Designing a nanobody against a Streptomyces DUF4873 protein

The target is a DUF4873 domain-containing protein from Streptomyces, or possibly one domain of it: MTTYDGPATAIVRDAEYPVTADLAITTDGGLQEWHGTITAESEEAAWAIFNDNDTKLRIDDHRSGNFIAGTFNADTAELRIQGSGPAPFGG

The starting binder is a 117-residue nanobody, numbered sequentially rather than by an antibody scheme: QVQLVESGGGLVQAGGSLRLSCAASGITFDSSPMAWYRQDPGKQRALVARIYTGGSTDYDDSVKGRFTISRDNAKNTVHLQMNSLKPEDTAVYYCNAIIRGDPDEYWGQGTQVTVSS

Predicted structure:
């Protein structure tokens, strides 16, 4: 299992939000998928990330991946995310 | 208190259509993203479609082009138009709301969709 734990940027259309990411790549039947949790700096930022369909997670200058937020925790500013397409980390 | 009530499920032949409705009360509907999930026996609920407060949408790949989610803020309802139904679309369908500032998830009781071959 390949993981990433560290800083990242959530990109919502034109807006960027710093987040802390805790991500994993898993393999199911030969298919790789990526998922995990991101934590925003505030409830306001977490809501902005949750409430839009155009969201990407950038880990460094060269890698980003699309995702969909599945859940939203207002108390902790945490979102559970499911990646869409290639992972922005790992190999 | 939050209440979500689904309707519109039923038995339909493959290739047919159904329109699911979800009536919402006890929430600030215009500011809540709404979604439809499905649940197969023994599995966790899976996202089928979501409509955001700005009107943009997300769909599971298996339903793109066949299902359309929409919302009517005047009536506090969300709909799922299900066209070109396949037997694999058979499931219990749940309406879902996430309310800003509230860590709880809100769900309806579900409506059964059965697609016969």
């Amino acid at each position: 299992m390949t993981t990433y734990d560290g800083p990242a940027t959530a990109i919502v259309r034109d807006a960027e939000y710093p987040v802390t990411a805790d991500l994993a790549i898993t393999t199911d039947g030969g298919l790789q998928e990526w998922h995990g949790t991101i934590t925003a700096e505030s409830e306001e930022a977490a809501w902005a990330i949750f409430n839009d369909n155009d969201t990407k997670l950038r880990i460094d200058d060269h890698r980003s991946g699309n995702f969909i937020a599945g859940t939203f925790n207002a108390d902790t500013a945490e979102l559970r995310i499911q990646g869409s397409g290639p992972a922005p980390f790992g190999g | 208190q939050v209440q979500l009530v689904e309707s519109g499920g039923g038995l339909v032949q493959a290739g047919g259509s159904l329109r699911l409705s979800c009536a919402a009360s006890g929430i600030t509907f215009d500011s809540s993203p709404m979604a439809w999930y499905r649940q197969d026996p023994g599995k966790q609920r899976a996202l089928v479609a979501r409509i955001y407060t700005g009107g943009s949408t997300d769909y599971d790949d298996s339903v793109k082009g066949r299902f359309t989610i929409s919302r009517d803020n005047a009536k506090n309802t969300v709909h799922l138009q299900m066209n070109s139904l396949k037997p694999e679309d058979t499931a219990v369908y749940y309406c879902n709301a996430i309310i800003r500032g509230d860590p709880d998830e809100y769900w309806g009781q579900g409506t059964q969709v059965t697609v016969s071959s």

The site on the target combines a helical face (E43, E44, W47, F50, N51), a strand (I68 to N73) and loop residues including D52, N53, A74 and D75. The nanobody's CDR1 meets the aromatics W47 and F50, CDR2 lies along N51 to N53 and reaches the strand, and CDR3 spans E43 to F72. All structures and binding effects here are model predictions, and experiments might show otherwise.

Each round makes swaps in the template, the best design so far. Swapped residues are always the binder's, and the residues they touch are the target's.

Round 1. P33L replaces a CDR1 proline resting on W47 and F50, D58H a CDR2 aspartate against N53 and I68, and I99V a CDR3 isoleucine that grazes W47. The variant ranks lower than the template. It cannot be placed reliably on the target, so no contacts are available to explain why.

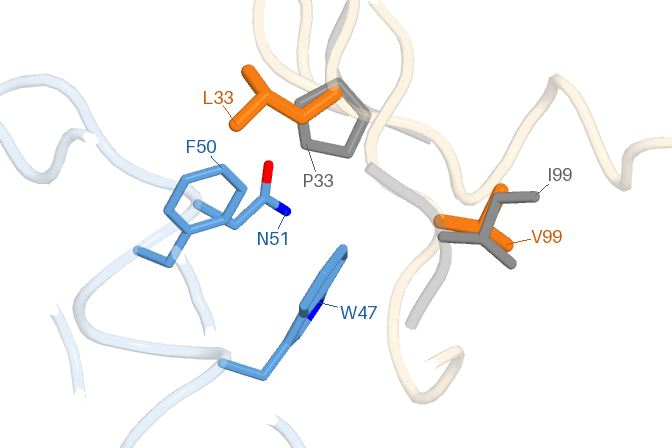
P33L and I99V laid onto the template's pose near target W47, F50 and N51, with old side chains gray, new ones orange and target residues blue. The close-ups each come from a single predicted structure, whose polar contacts are dashed; the discussion ignores those that don't recur across predictions.

Round 2. P33L, at the contact with W47 and F50, is paired with I98Q, where the isoleucine leans on F50 and F72. The pair is predicted to be tolerated, ranking about level, and the template stays. Both new side chains keep only F50. Binder D58 and the G101 backbone gain hydrogen bonds to target N53 and E43 respectively, while binder R100 loses its salt bridge to E43. These changes may roughly cancel.

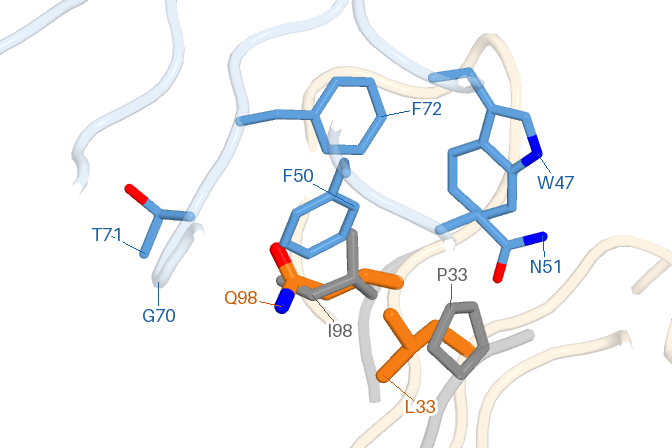
I98Q and P33L beside target W47, F50 and F72.

Round 3. S31R and I99L alter two residues that only brush W47. Predicted affinity decreases, and no dependable pose emerges. The slight original contacts do not account for the loss.

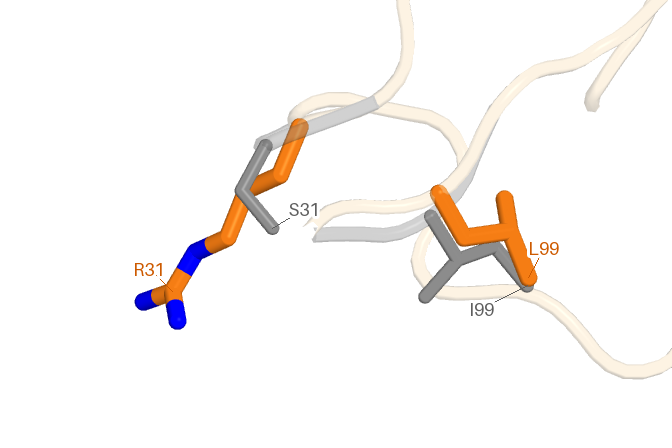
I99L and S31R, with no target residue close enough to draw.

Round 4. R100S removes an arginine that lies against W47 and forms a salt bridge with E43, while D102T changes an aspartate at the fringe of A74. This is a poorer predicted binder, with an uncertain placement. Serine has neither arginine's reach nor its charge, a plausible cost beside an acidic helix, though D102T may contribute.

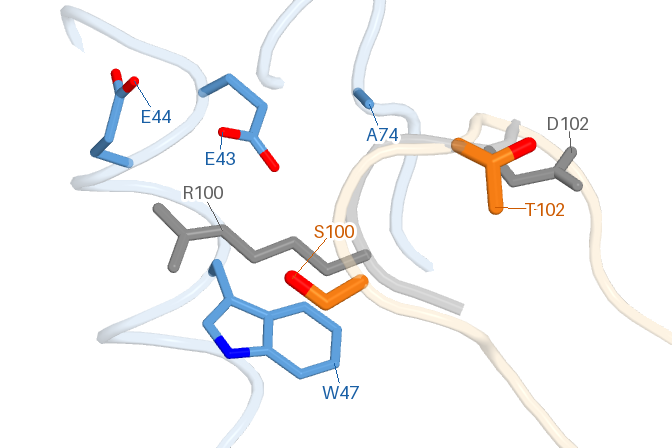
R100S and D102T with target E43, E44, W47 and A74.

Round 5. R100S, at the E43 and W47 contact, now comes with T53V, whose threonine hydrogen-bonds to N51 through both backbone and side chain. The result is inferior by the score, and its pose is unresolved. Valine keeps threonine's shape but lacks the hydroxyl, so each swap could remove a polar anchor.

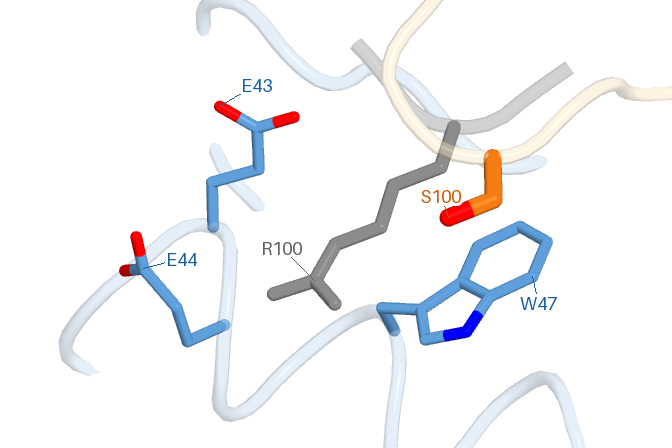
R100S beside target E43, E44 and W47.

Round 6. T53D changes that same partner of N51, and I98L rearranges the side chain touching F50 and F72. The combination is predicted to be severely damaging, leaving no trustworthy pose. Aspartate would bring negative charge near the target's D52, and leucine branches differently from isoleucine. Either could spoil the fit.

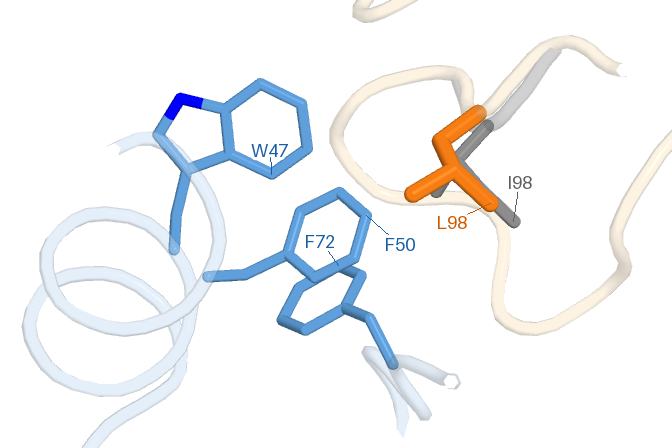
I98L laid onto the template's pose beside target W47, F50 and F72.

Round 7. S31F enlarges a serine that skims W47, and D58K reverses the charge next to N53 and I68. The design ranks lower and has no settled position on the target. Whether the ring or the lysine is responsible remains open.

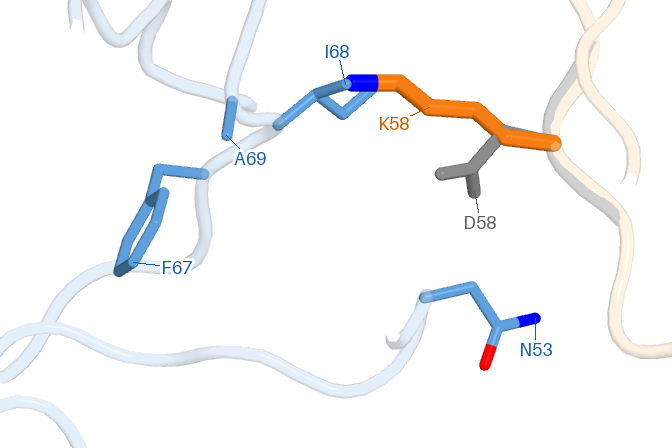
D58K laid onto the template's pose near target N53, I68 and A69.

Round 8. I98V shortens the contact with F50 and F72, R100K changes the partner of E43 and W47, and E105K reverses a charge at the edge of T71. Predicted affinity decreases sharply, and the complex cannot be modelled with confidence. Two of the swaps look conservative, but valine offers less surface than isoleucine, and lysine lacks arginine's flat guanidinium group.

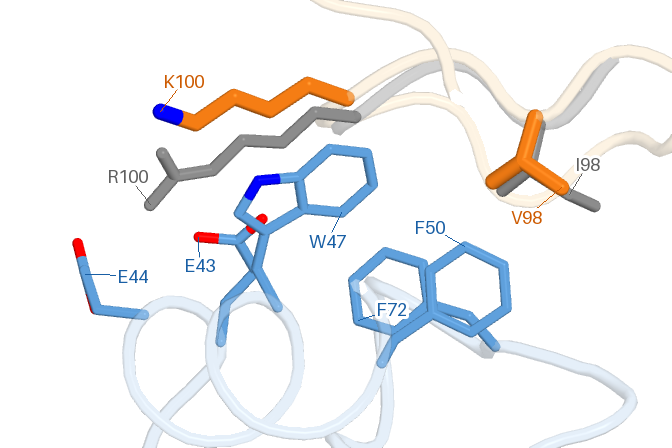
I98V and R100K laid onto the template's pose near target E43, W47, F50 and F72.

Round 9. Y52V trims a tyrosine lying across N51, D52 and N53, and I98Q changes the contact with F50 and F72. This design is far superior by the score and becomes the template. V52 still touches N51 and D52. Q98 meets F50, T71 and F72 and hydrogen-bonds to the F72 backbone. Binder R50 gains hydrogen bonds to the backbone of target F50 and D52, though binder R100 loses its E43 salt bridge. Removing the ring may let R50 settle in. Since I98Q made little difference alongside P33L, valine or the pairing probably matters.

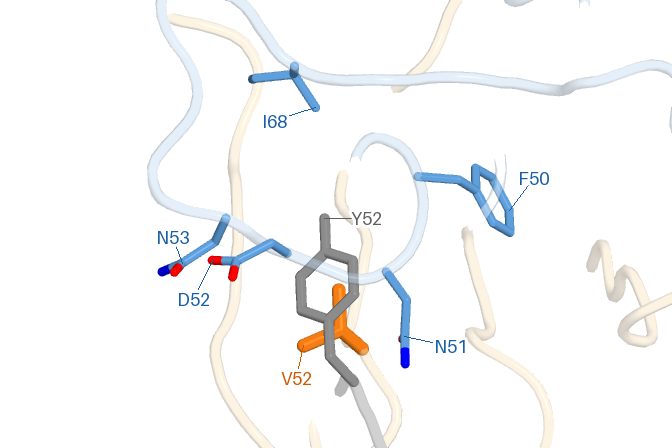
Y52V among target F50, N51, D52 and N53.

Round 10. P33E puts a charge at the W47 and F50 contact, R50K replaces the arginine bonded to the backbone of F50, D52 and A69, and Y59M alters a tyrosine that grazes I68. The variant ranks much lower, without a credible pose. Lysine's single amine probably cannot span those backbone groups, and glutamate may suit the aromatic patch poorly.

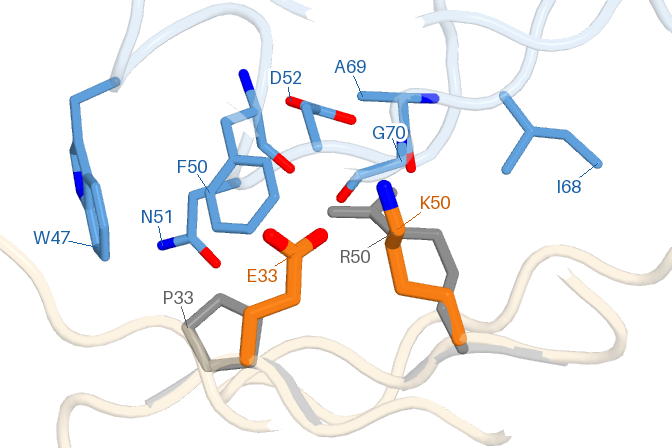
R50K and P33E laid onto the template's pose near target W47, F50, D52 and A69.

Round 11. V52I enlarges the contact with N51 and D52, S56G removes a side chain touching N53, and D58Y puts a ring where aspartate meets N53 and I68. The outcome is a much poorer predicted binder. I52 keeps valine's partners, but G56 hardly reaches N53 and Y58 retains only I68. Binder D60 also loses a hydrogen bond to target Q82. A looser hold around N53 is a possible cause, even though binder R50 gains a bond to it.

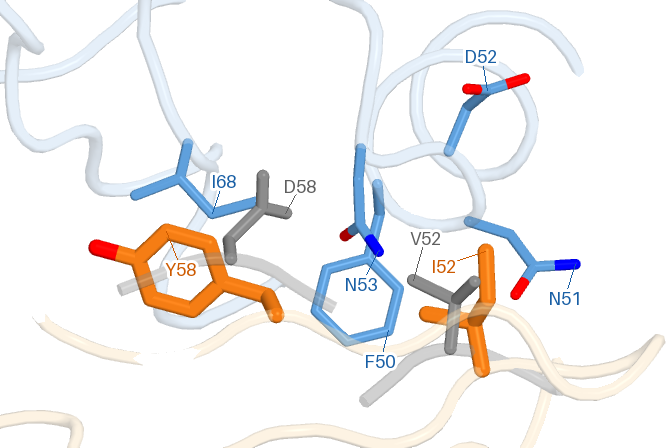
V52I and D58Y beside target N51, D52, N53 and I68.

Round 12. Y59R changes a marginal neighbor of I68, R100K the residue lying on W47, and P103V a proline against D75. The set is predicted to be strongly damaging. Yet each new residue keeps its predecessor's contact, and K100 adds a salt bridge to E44. Binder E105 loses a hydrogen bond to target T71, but the contacts explain little of so large a drop. Proline's restraint on CDR3 may be missed.

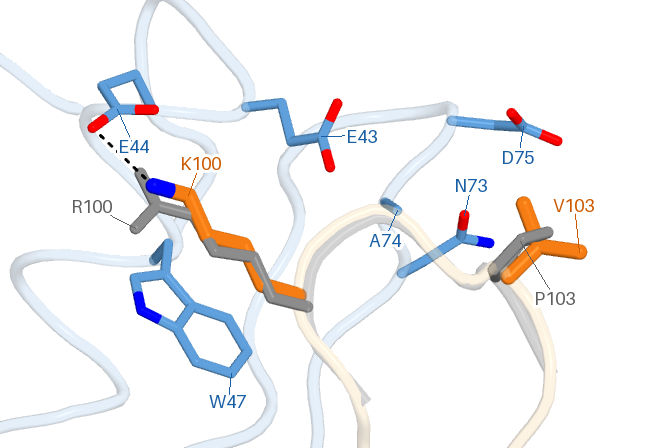
R100K and P103V with target E44, W47 and D75.

Round 13. R50E reverses the charge facing the backbone of F50, D52 and A69, T53V removes the hydroxyl at N51, and P103L replaces the proline on D75. The design is far inferior by the score, and its binding mode is undefined. Glutamate cannot donate hydrogen bonds to backbone carbonyls, which makes R50E a likely contributor.

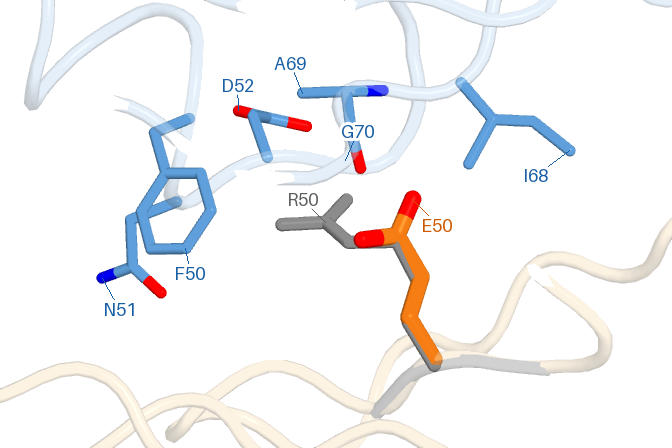
R50E laid onto the template's pose near target F50, D52 and A69.

Round 14. V52Y restores tyrosine at the N51 and D52 contact, and Q98K replaces the glutamine that touches F50 and T71 and bonds to the F72 backbone. Predicted affinity decreases steeply, with no reliable pose. This fits a preference for a small residue at binder position 52, although a charge beside the target's phenylalanines could also be costly.

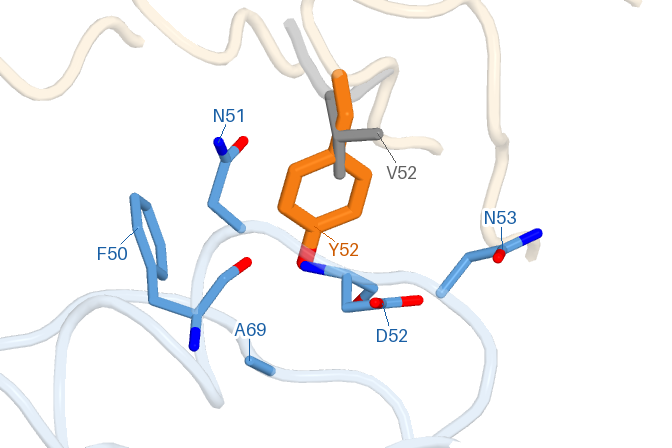
V52Y laid onto the template's pose beside target N51, D52 and N53.

Round 15. Q98F exchanges the amide at F50, T71 and F72 for a ring, and E105S shortens a glutamate now hydrogen-bonded to T71. The variant ranks lower. F98 nestles against W47, F50 and F72 but loses the backbone bond, and S105 makes no lasting contact. Binder R100 regains its salt bridge to target E43, but that and the aromatic packing apparently do not repay the lost bonds to the strand.

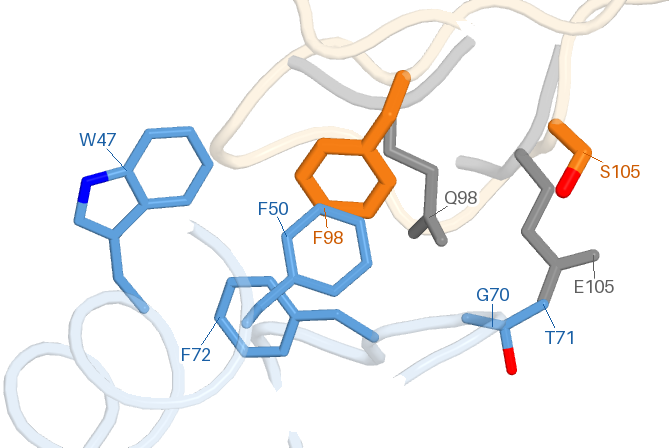
Q98F and E105S with target W47, F50, T71 and F72.

Round 16. P33L, at the W47 and F50 contact, is combined with D58H, beside N53 and I68. The pair is predicted to be advantageous and is carried into the template. L33 touches only F50, and H58 keeps both of aspartate's partners. Binder R50 and S56 gain hydrogen bonds to target N53, which may explain the improvement. Both swaps were in round 1, so the different template or the absence of I99V seems to matter.

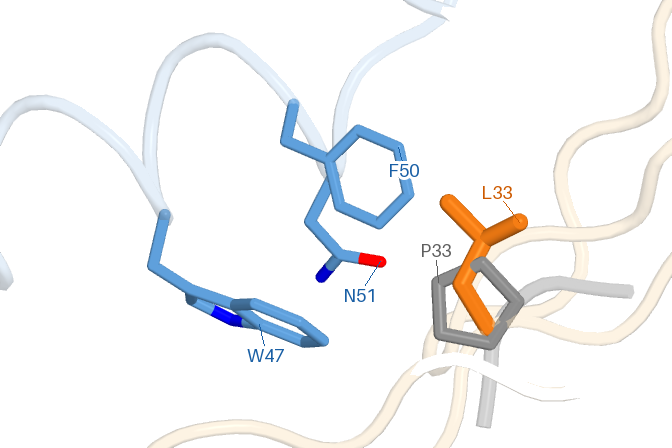
P33L beside target W47, F50 and N51.

Round 17. S31D changes a serine that brushes W47, I99V an isoleucine skimming W47 and F72, and G101H a glycine whose backbone bonds to E43. The result is a better predicted binder and becomes the template. D31 and V99 stay peripheral, while H101 keeps the backbone bond and adds a side-chain hydrogen bond and packing against E43. Histidine is the likeliest source of the gain, though it is not tested alone.

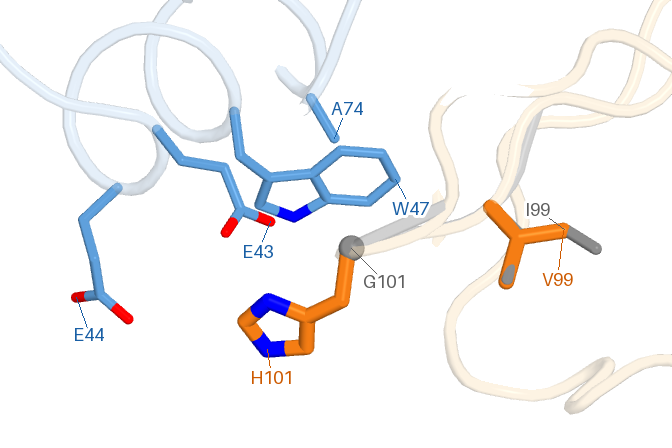
G101H and I99V near target E43, E44 and W47.

Round 18. R50G removes the arginine bonded to N53 and the backbone of F50, D52 and A69. T53N changes the partner of N51, and P103I replaces the proline against A74 and D75. The variant ranks far lower and cannot be docked convincingly. Glycine can supply none of arginine's side-chain bonds, probably a major loss, though the other swaps may add to it.

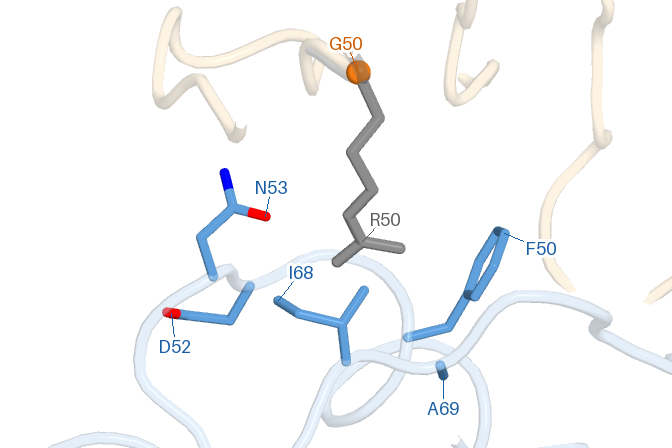
R50G laid onto the template's pose near target F50, D52, N53 and A69.

The best design is the template from round 17, carrying S31D, P33L, Y52V, D58H, I98Q, I99V and G101H. It ranks far above the start, and its interface is predicted with confidence: QVQLVESGGGLVQAGGSLRLSCAASGITFDDSLMAWYRQDPGKQRALVARIVTGGSTHYDDSVKGRFTISRDNAKNTVHLQMNSLKPEDTAVYYCNAQVRHDPDEYWGQGTQVTVSS

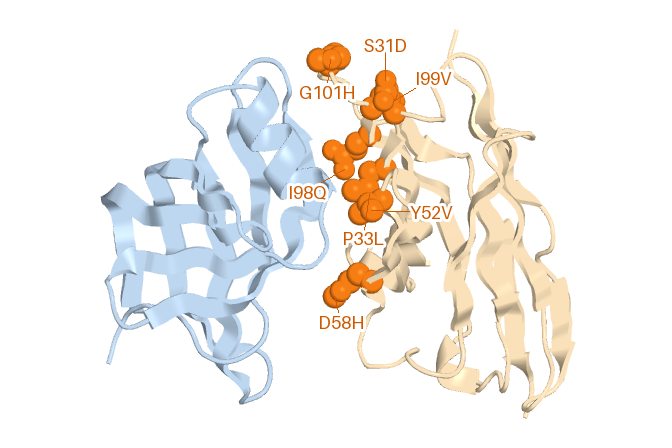
The whole final complex, with the target pale blue, the binder pale orange and side chains that differ from the start as orange spheres.

The predictions favor a binder that hydrogen-bonds to the target's exposed backbone and asparagines while covering F50. In CDR2, that means arginine at 50 to bridge target F50, D52, N53 and A69, a compact valine at 52, and threonine at 53 for target N51. Binder S56, H58 and the T57 backbone surround target N53. In CDR1, leucine at 33 suits target F50.

In CDR3, the predictions favor glutamine at 98, whose amide can bond to the backbone of target G70 and F72. Arginine at 100 lies on target W47 and pairs with E44, histidine at 101 engages target E43, and proline at 103 rests on target A74 and D75.

They disfavor replacing binder R50, T53, R100 or P103, even with similar residues, as well as bulk at 52 and a ring or positive charge at 98. An added salt bridge or aromatic contact does not by itself ensure a higher rank. Because every swap comes with others, these preferences are inferences, and a swap seen in a losing combination can still belong in a better one.